Student: The target is a DUF2188 domain-containing protein from Cryobacterium glaciale: MATGDISTYNEDGTWKSAVEGSSRAAHVGGTKAEQQAIGKDLAKGRRVEHTVRNLNGQIAQKNSYGNDAYPPAG

The starting nanobody, numbered sequentially along its chain, is: DVQLVESGGGLVQAGGSLGLSCAASGTLDNIIATGWYRQAPGKQREMVATSTSSGNTFYADSAKGRFTISRDNAKNTVYLQMNSLKPEDTAVYYCNYVDLDRYEEYETYWGQGTQVTVSS

Computed backbone of the complex, before any changes:
Amino acid sequence: MATGDISTYNEDGTWKSAVEGSSRAAHVGGTKAEQQAIGKDLAKGRRVEHTVRNLNGQIAQKNSYGNDAYPPAG
Amino acid sequence: DVQLVESGGGLVQAGGSLGLSCAASGTLDNIIATGWYRQAPGKQREMVATSTSSGNTFYADSAKGRFTISRDNAKNTVYLQMNSLKPEDTAVYYCNYVDLDRYEEYETYWGQGTQVTVSS
Repeated sequence: MATGDISTYNEDGTWKSAVEGSSRAAHVGGTKAEQQAIGKDLAKGRRVEHTVRNLNGQIAQKNSYGNDAYPPAG
Repeated sequence: DVQLVESGGGLVQAGGSLGLSCAASGTLDNIIATGWYRQAPGKQREMVATSTSSGNTFYADSAKGRFTISRDNAKNTVYLQMNSLKPEDTAVYYCNYVDLDRYEEYETYWGQGTQVTVSS
């Protein structure tokens, strides 16, 4: 179970990004596209998964940043 | 403890410019985002600009091309330069800082807000 993953979702007309399971948003506001970009940026910085949820709560997109390959060994 | 010191609000004529600043003091171990929001009477608070710990910046469409967010990491201060101001920019402007604690819980600190009034 991946603690720390970021979900971007809509709550009461407001787009938000938060840690999965947290009651506190990491970031709020903007359009869907804007908040999705911010949520992606947060997930990349934390090296976790980013889930984008549509208005009904179902997963629309999911990307993993926690196991991204390192550059080839030099 | 975190203390936010806002400055820069006021009355300005349409077409003018105004710079806001928000300095955080105290212990913020892992600031993941900081930015500016605004709220006009009877409206929801809306994002204006955000700077993330990766160094990327994000702007609402209403602010693009006119507002610039910047950070001074040495002073732990975030700025919003507002140019070409319009009466519809009139609002209370809030800064925030989002800190990630060691339990992976976000703590959001808000400034008390500063009034920006743009007259025609």

Tutor: Every structure and every effect on binding discussed here is computed, not measured.

Student: In the first trial, is T52→R + E104→S + Y106→W + E107→Q predicted to out-bind the starting design?

Tutor: No, it falls far short, with no reliable placement on the target. In the starting design, binder T52 hydrogen-bonds to target D41, Y106 lies against target V19 and A26, and E107 forms a salt bridge with target R24. Bulkier side chains and the lost charge could each hurt, but their effects cannot be separated. The starting design remains our reference.

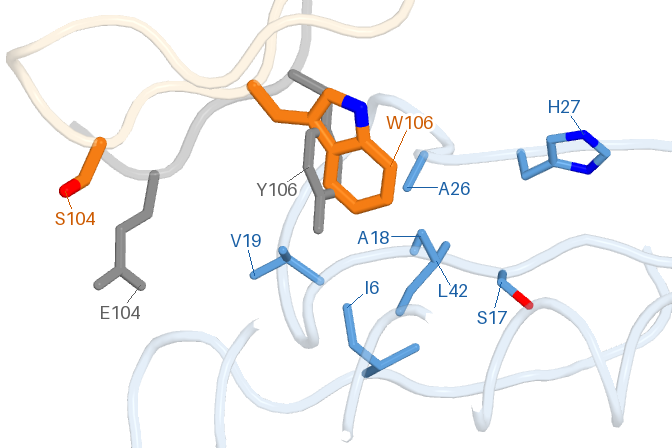
Y106→W and E104→S laid onto the reference pose near target V19, A26 and H27, with old side chains gray, new ones orange and target residues blue. Each close-up shows one of several predicted models, with close polar atoms joined by dashes; the text follows the consensus of the predictions, so the two can differ.

Student: Could S54→D strengthen binding?

Tutor: No, it is predicted to weaken binding greatly, and the complex becomes uncertain. S54, in the binder's CDR2, hydrogen-bonds to D41 on a target helix. Aspartate replaces a hydroxyl donor with a negative charge facing another negative charge, which probably explains the loss.

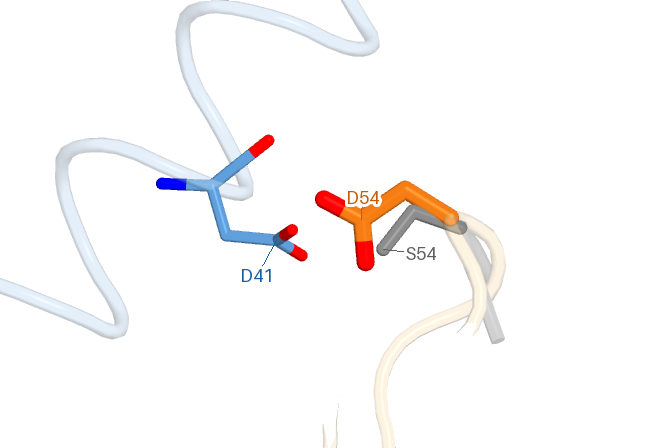
S54→D laid onto the reference pose beside target D41.

Student: Is T50→D + S54→G + F58→M + Y106→T modelled as a tighter or a looser binder?

Tutor: Much looser, with no dependable binding arrangement. It removes the hydroxyls that bond binder T50 to target H27 and S54 to target D41. It also removes two rings, including F58, which covers target A37, I38 and D41. Any of these losses could matter.

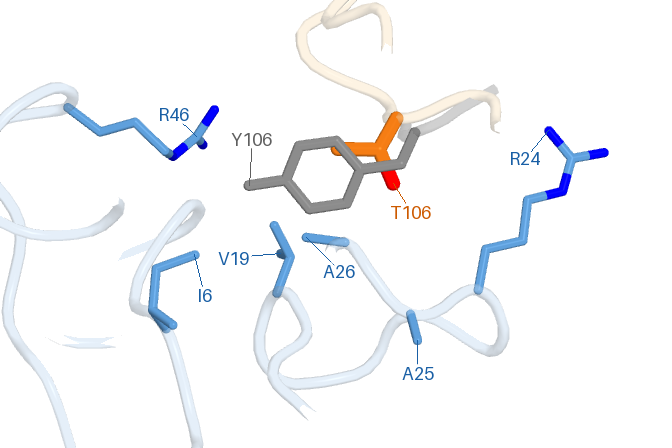
Y106→T laid onto the reference pose near target V19, R24 and A26.

Student: What is your verdict on E104→G + Y106→F + T108→P: a help, a hindrance or neither?

Tutor: A predicted help, and this becomes the reference. In CDR3, F106 keeps tyrosine's contacts with target V19 and A26 and adds A25, though the backbone hydrogen bond to target R24 goes. Phenylalanine plausibly suits this nonpolar patch. Binder positions 104 and 108 only graze the target before and after, but they could alter the loop's shape, so no single substitution gets the credit.

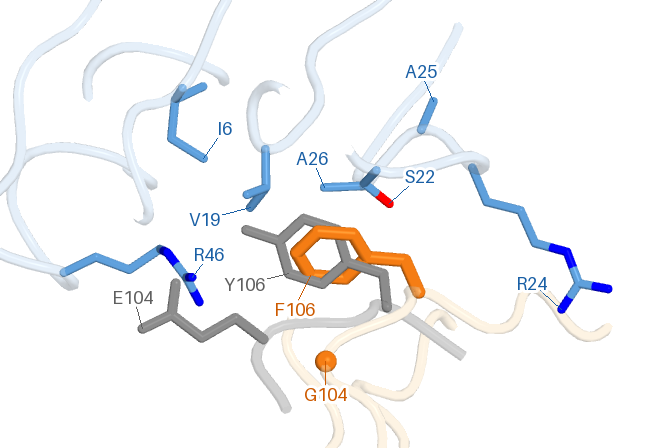
Y106→F and E104→G near target V19, S22, A25 and A26.

Student: Can F58→D + Y59→E + V98→A + F106→L out-bind that reference?

Tutor: No, it is predicted to fall far short and finds no convincing fit. Binder F58 gives way to an acid near target D41, and Y59, which brushes target E34, becomes another. V98 and F106, both against target A26, shrink. Repulsion and lost nonpolar contact are both plausible causes.

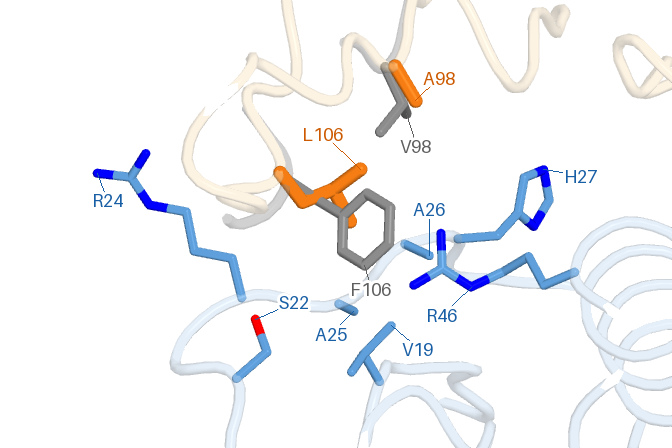
F106→L and V98→A laid onto the reference pose near target V19, A25 and A26.

Student: Could S54→R + F58→D + F106→M improve binding?

Tutor: No, it is expected to reduce binding sharply, leaving the placement unresolved. Arginine might in principle pair with target D41, but it is far longer than the serine bonded there. The binder also loses its rings against target I38 and V19, so arginine cannot be judged separately.

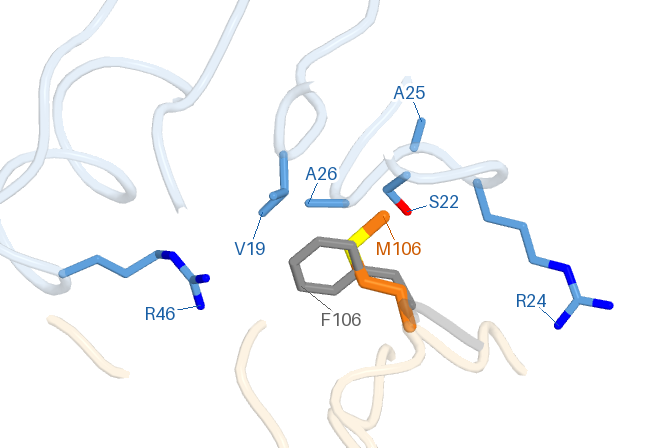
F106→M laid onto the reference pose near target V19, A25 and A26.

Student: Is F58→Y on its own tighter or looser?

Tutor: Looser, by prediction. Tyrosine still rests against target A37 and I38 and now hydrogen-bonds to D41. But the binder shifts: its CDR3 gains contacts with target R24 and R46, while V98 leaves target A26, M47 leaves target E34, and E105 loses its bond to target S22. The new hydrogen bond apparently does not pay for the rearrangement.

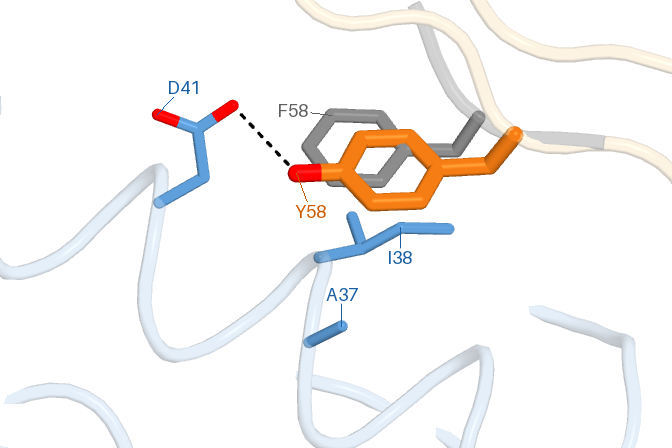
F58→Y beside target A37, I38 and D41.

Student: Does E107→N help, hinder or do neither?

Tutor: Neither, really, in the prediction. The binder's salt bridge to target R24 becomes a hydrogen bond, and its contacts with target S22 and A25 lapse. That charge pair seems dispensable here. The reference keeps E107.

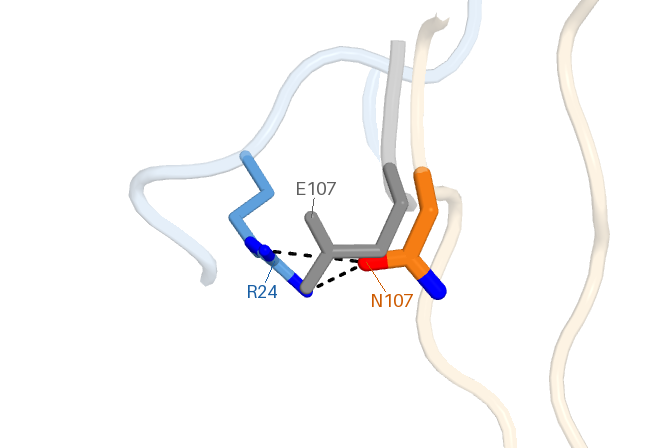
E107→N beside target R24.

Student: Can V98→L out-bind the reference?

Tutor: Yes, it is predicted to, and it is carried forward. Valine in CDR3 touches target A26, whereas the longer leucine reaches H27. Binder I32 and T52 also settle against target L42, and L100 against R46. Better nonpolar packing seems to outweigh the framework's losses: Y37's hydrogen bond to target H27 and M47's contact with target E34.

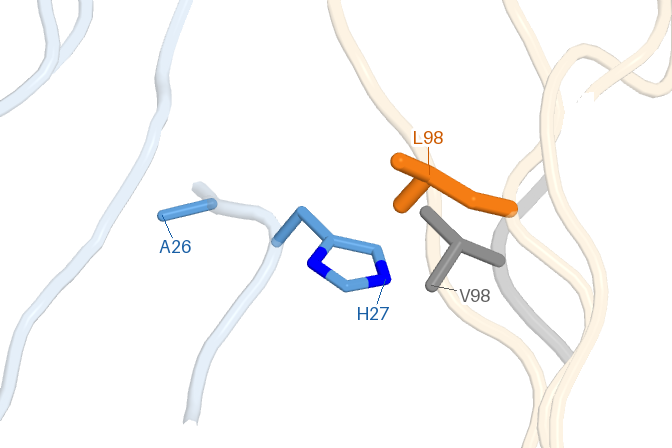
V98→L beside target A26 and H27.

Student: Could A33→V + T52→G + N56→I + D101→N boost binding?

Tutor: Yes, the modelled binding improves, and all four enter the reference. In CDR1, A33 only skims target H27, while valine nestles against H27 and I38. G52 and I56 give up side-chain hydrogen bonds to target D41, and I56 meets target A37 instead. Binder position 101 makes no lasting contact either way.

The binder shifts, losing some framework contacts, and the backbones of its S53 and S54 now bond to target D41. Glycine may let CDR2 approach more closely, though its contribution is not isolated.

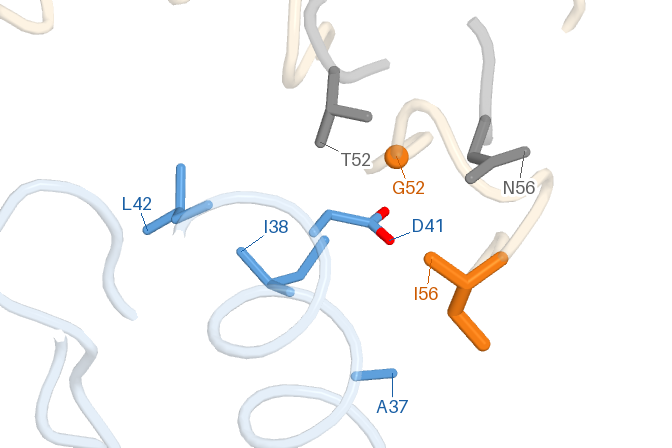
T52→G and N56→I near target A37, I38, D41 and L42.

Student: Is D29→Y + T57→I + Y103→W tighter or looser?

Tutor: Neither; predicted affinity roughly matches the reference, which stays. None of these binder positions holds a steady contact with the target before or after, so the added nonpolar surface presumably has nothing to cover.

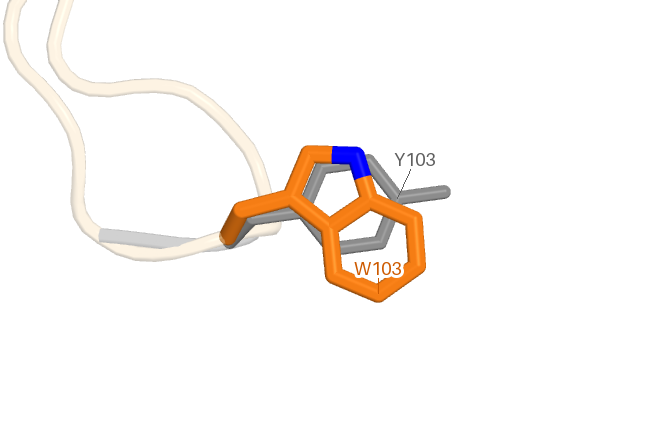
Y103→W, with no target residue close enough to be drawn.

Student: And your verdict on Y103→W alone?

Tutor: No real help or hindrance is predicted. Tyrosine has no lasting partner, and tryptophan only brushes target P71, apparently too lightly to matter. The reference keeps Y103.

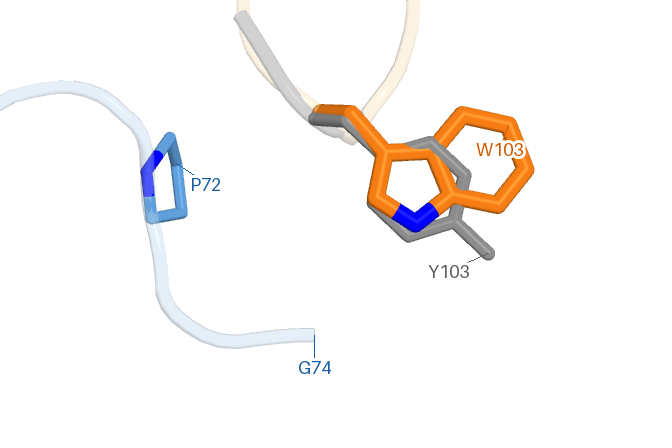
Y103→W near target P72 and G74.

Student: Can G52→T + F58→Y + F106→Y out-bind the reference?

Tutor: No, it is expected to fall far short, and no trustworthy complex emerges. In the reference, binder G52 lightly meets target I38 and D41, F58 lies against target G30, E34 and I38, and F106 sits among target I6, V19, L42 and R46. Threonine and tyrosine were accommodated at 52 and 106 in the starting design, but the shifted interface may lack room for them. F58→Y has also already hurt on its own.

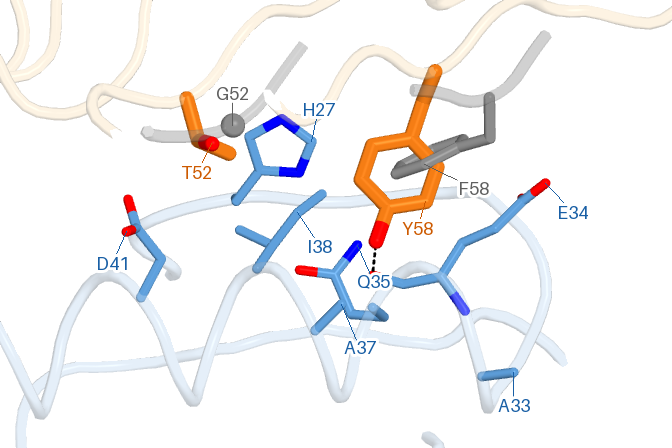
F58→Y and G52→T near target H27, E34, I38 and D41.

Student: Could I32→P + L98→W + Y103→K + G104→R strengthen binding?

Tutor: No, it is predicted to reduce binding. P32 keeps isoleucine's contacts with target D41 and L42, W98 spreads from target A26 onto A25 and H27, and position 103 stays out of contact. R104 loses glycine's backbone hydrogen bond to target R46. The binder shifts, bringing V33 against target L42 and restoring E107's salt bridge to target R24. The lost bond or added positive charge near target R46 may be costly, but the contacts do not settle the cause.

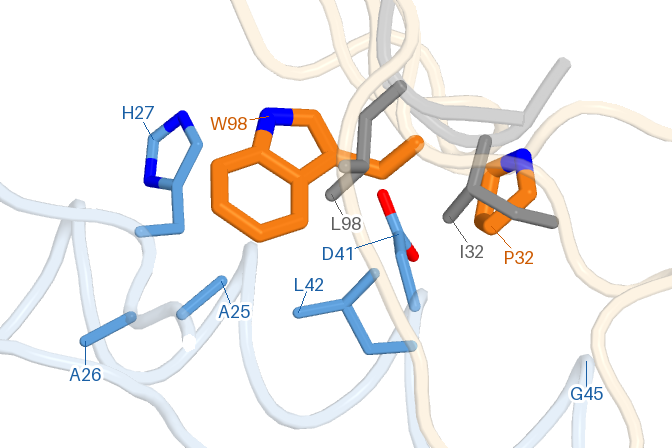
L98→W and I32→P near target A25, A26, H27, D41 and L42.

Student: Is V33→F + S54→I + F58→Y tighter or looser?

Tutor: Far looser in the prediction, without a credible docking position. Phenylalanine may crowd the space valine fills against target H27 and I38, and isoleucine cannot replace serine's side-chain bond to target D41. Tyrosine at binder position 58 is a third suspect.

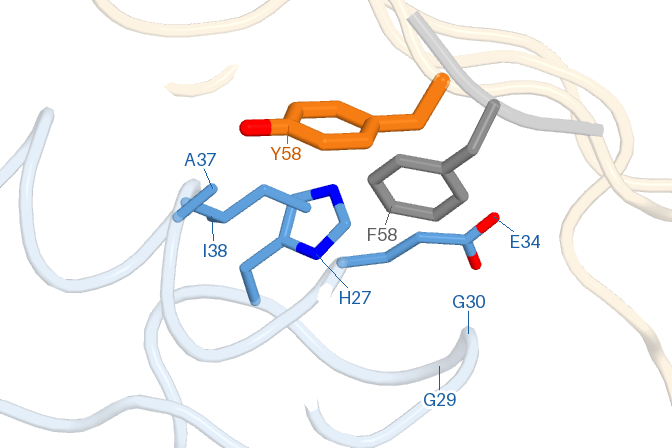
F58→Y near target G30, E34, A37 and I38.

Student: Would you call F58→W + G104→S + F106→Y a help, a hindrance or neither?

Tutor: A large predicted hindrance, with the binder's position left in doubt. Both phenylalanines, one against target I38 and the other against target V19 and L42, grow larger and gain a polar group. Serine may also disturb the backbone shape that lets binder G104 bond to target R46. Keeping the rings aromatic is not enough in this combination.

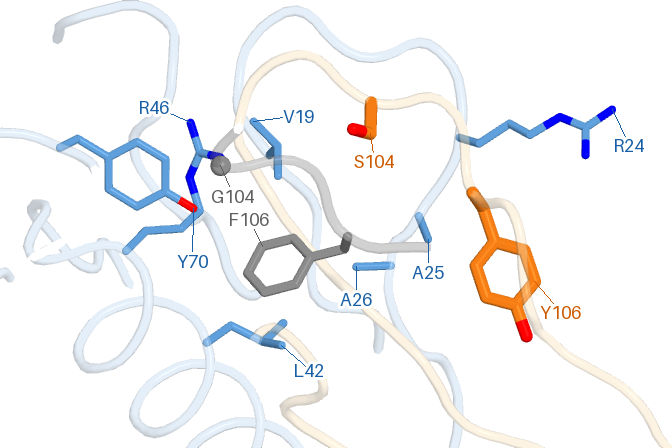
F106→Y and G104→S laid onto the reference pose near target V19, L42 and R46.

Student: Can D29→Y alone out-bind the reference?

Tutor: No, the prediction is about a tie, so D29 stays. Neither side chain at this CDR1 position engages the target steadily, which fits the earlier level result for a variant containing it.

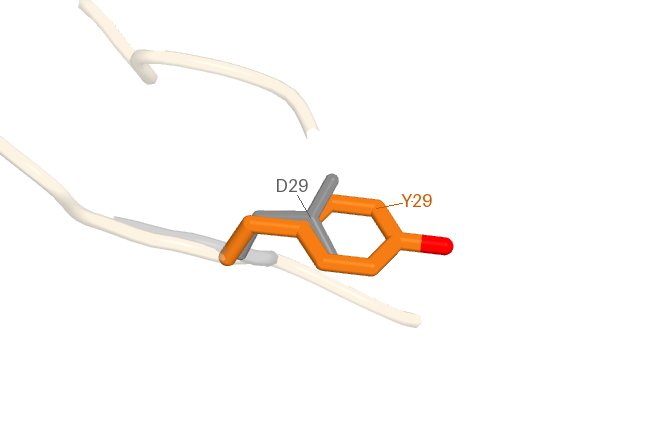
D29→Y, with no target residue close enough to be drawn.

Student: Could S54→F boost binding?

Tutor: No, the computed binding is far weaker. Phenylalanine lies against target D41 and K44, but both of serine's hydrogen bonds to D41, from backbone and side chain, disappear. Together with the aspartate result, this suggests that the position needs a small hydrogen-bond donor.

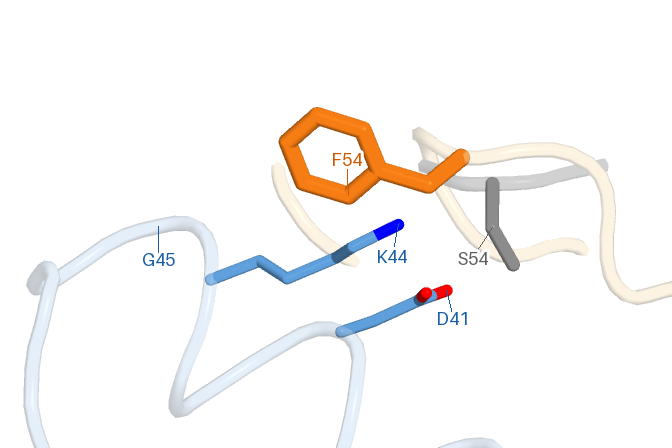
S54→F near target D41, K44 and G45.

Student: Which design is best overall?

Tutor: The one carrying A33→V + T52→G + N56→I + V98→L + D101→N + E104→G + Y106→F + T108→P. It is predicted to bind far better than the start, although its modelled interface is only moderately certain. Its sequence is: DVQLVESGGGLVQAGGSLGLSCAASGTLDNIIVTGWYRQAPGKQREMVATSGSSGITFYADSAKGRFTISRDNAKNTVYLQMNSLKPEDTAVYYCNYLDLNRYGEFEPYWGQGTQVTVSS

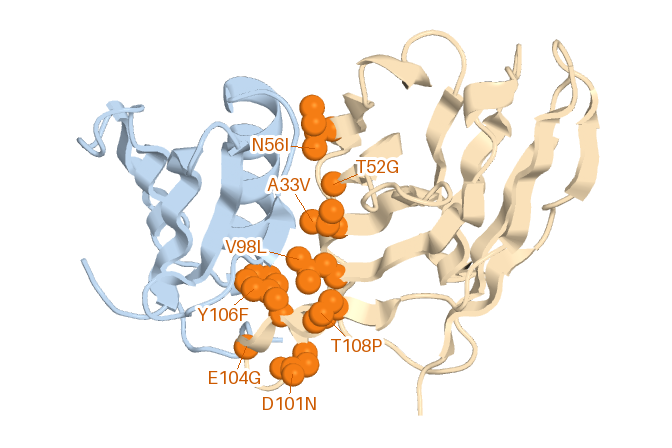
The whole final complex, with the target pale blue, the binder pale orange and side chains that differ from the start as orange spheres.

Student: What does this target want from a binder?

Tutor: The predictions favor a largely nonpolar surface around a hydrogen-bonded anchor at target D41. Binder S54 bonds to that acid through its hydroxyl and backbone, supported by the backbone of S53. Neighboring G52 may provide the room.

Around that anchor, they favor aliphatic binder side chains: I32 against target L42, V33 against H27 and I38, I56 against A37, L98 against A26, and L100 against G45 and R46. Binder T50 also lies against target H27 and I38, and G104 offers its backbone to target R46. Two phenylalanines complete the surface, F58 against target G30, E34 and I38, and F106 between the target's strand residues I6 and V19 and helix residues L42 and R46. Of the substitutions kept, only V98→L shows its benefit in isolation.

The predictions most clearly disfavor an acid or a bulky ring at binder position 54, and tyrosine at 58. Other replacements of F58 or F106 fare badly too, though only in combinations. Little is expected from larger rings at binder positions 29 and 103, or from a salt bridge between position 107 and target R24.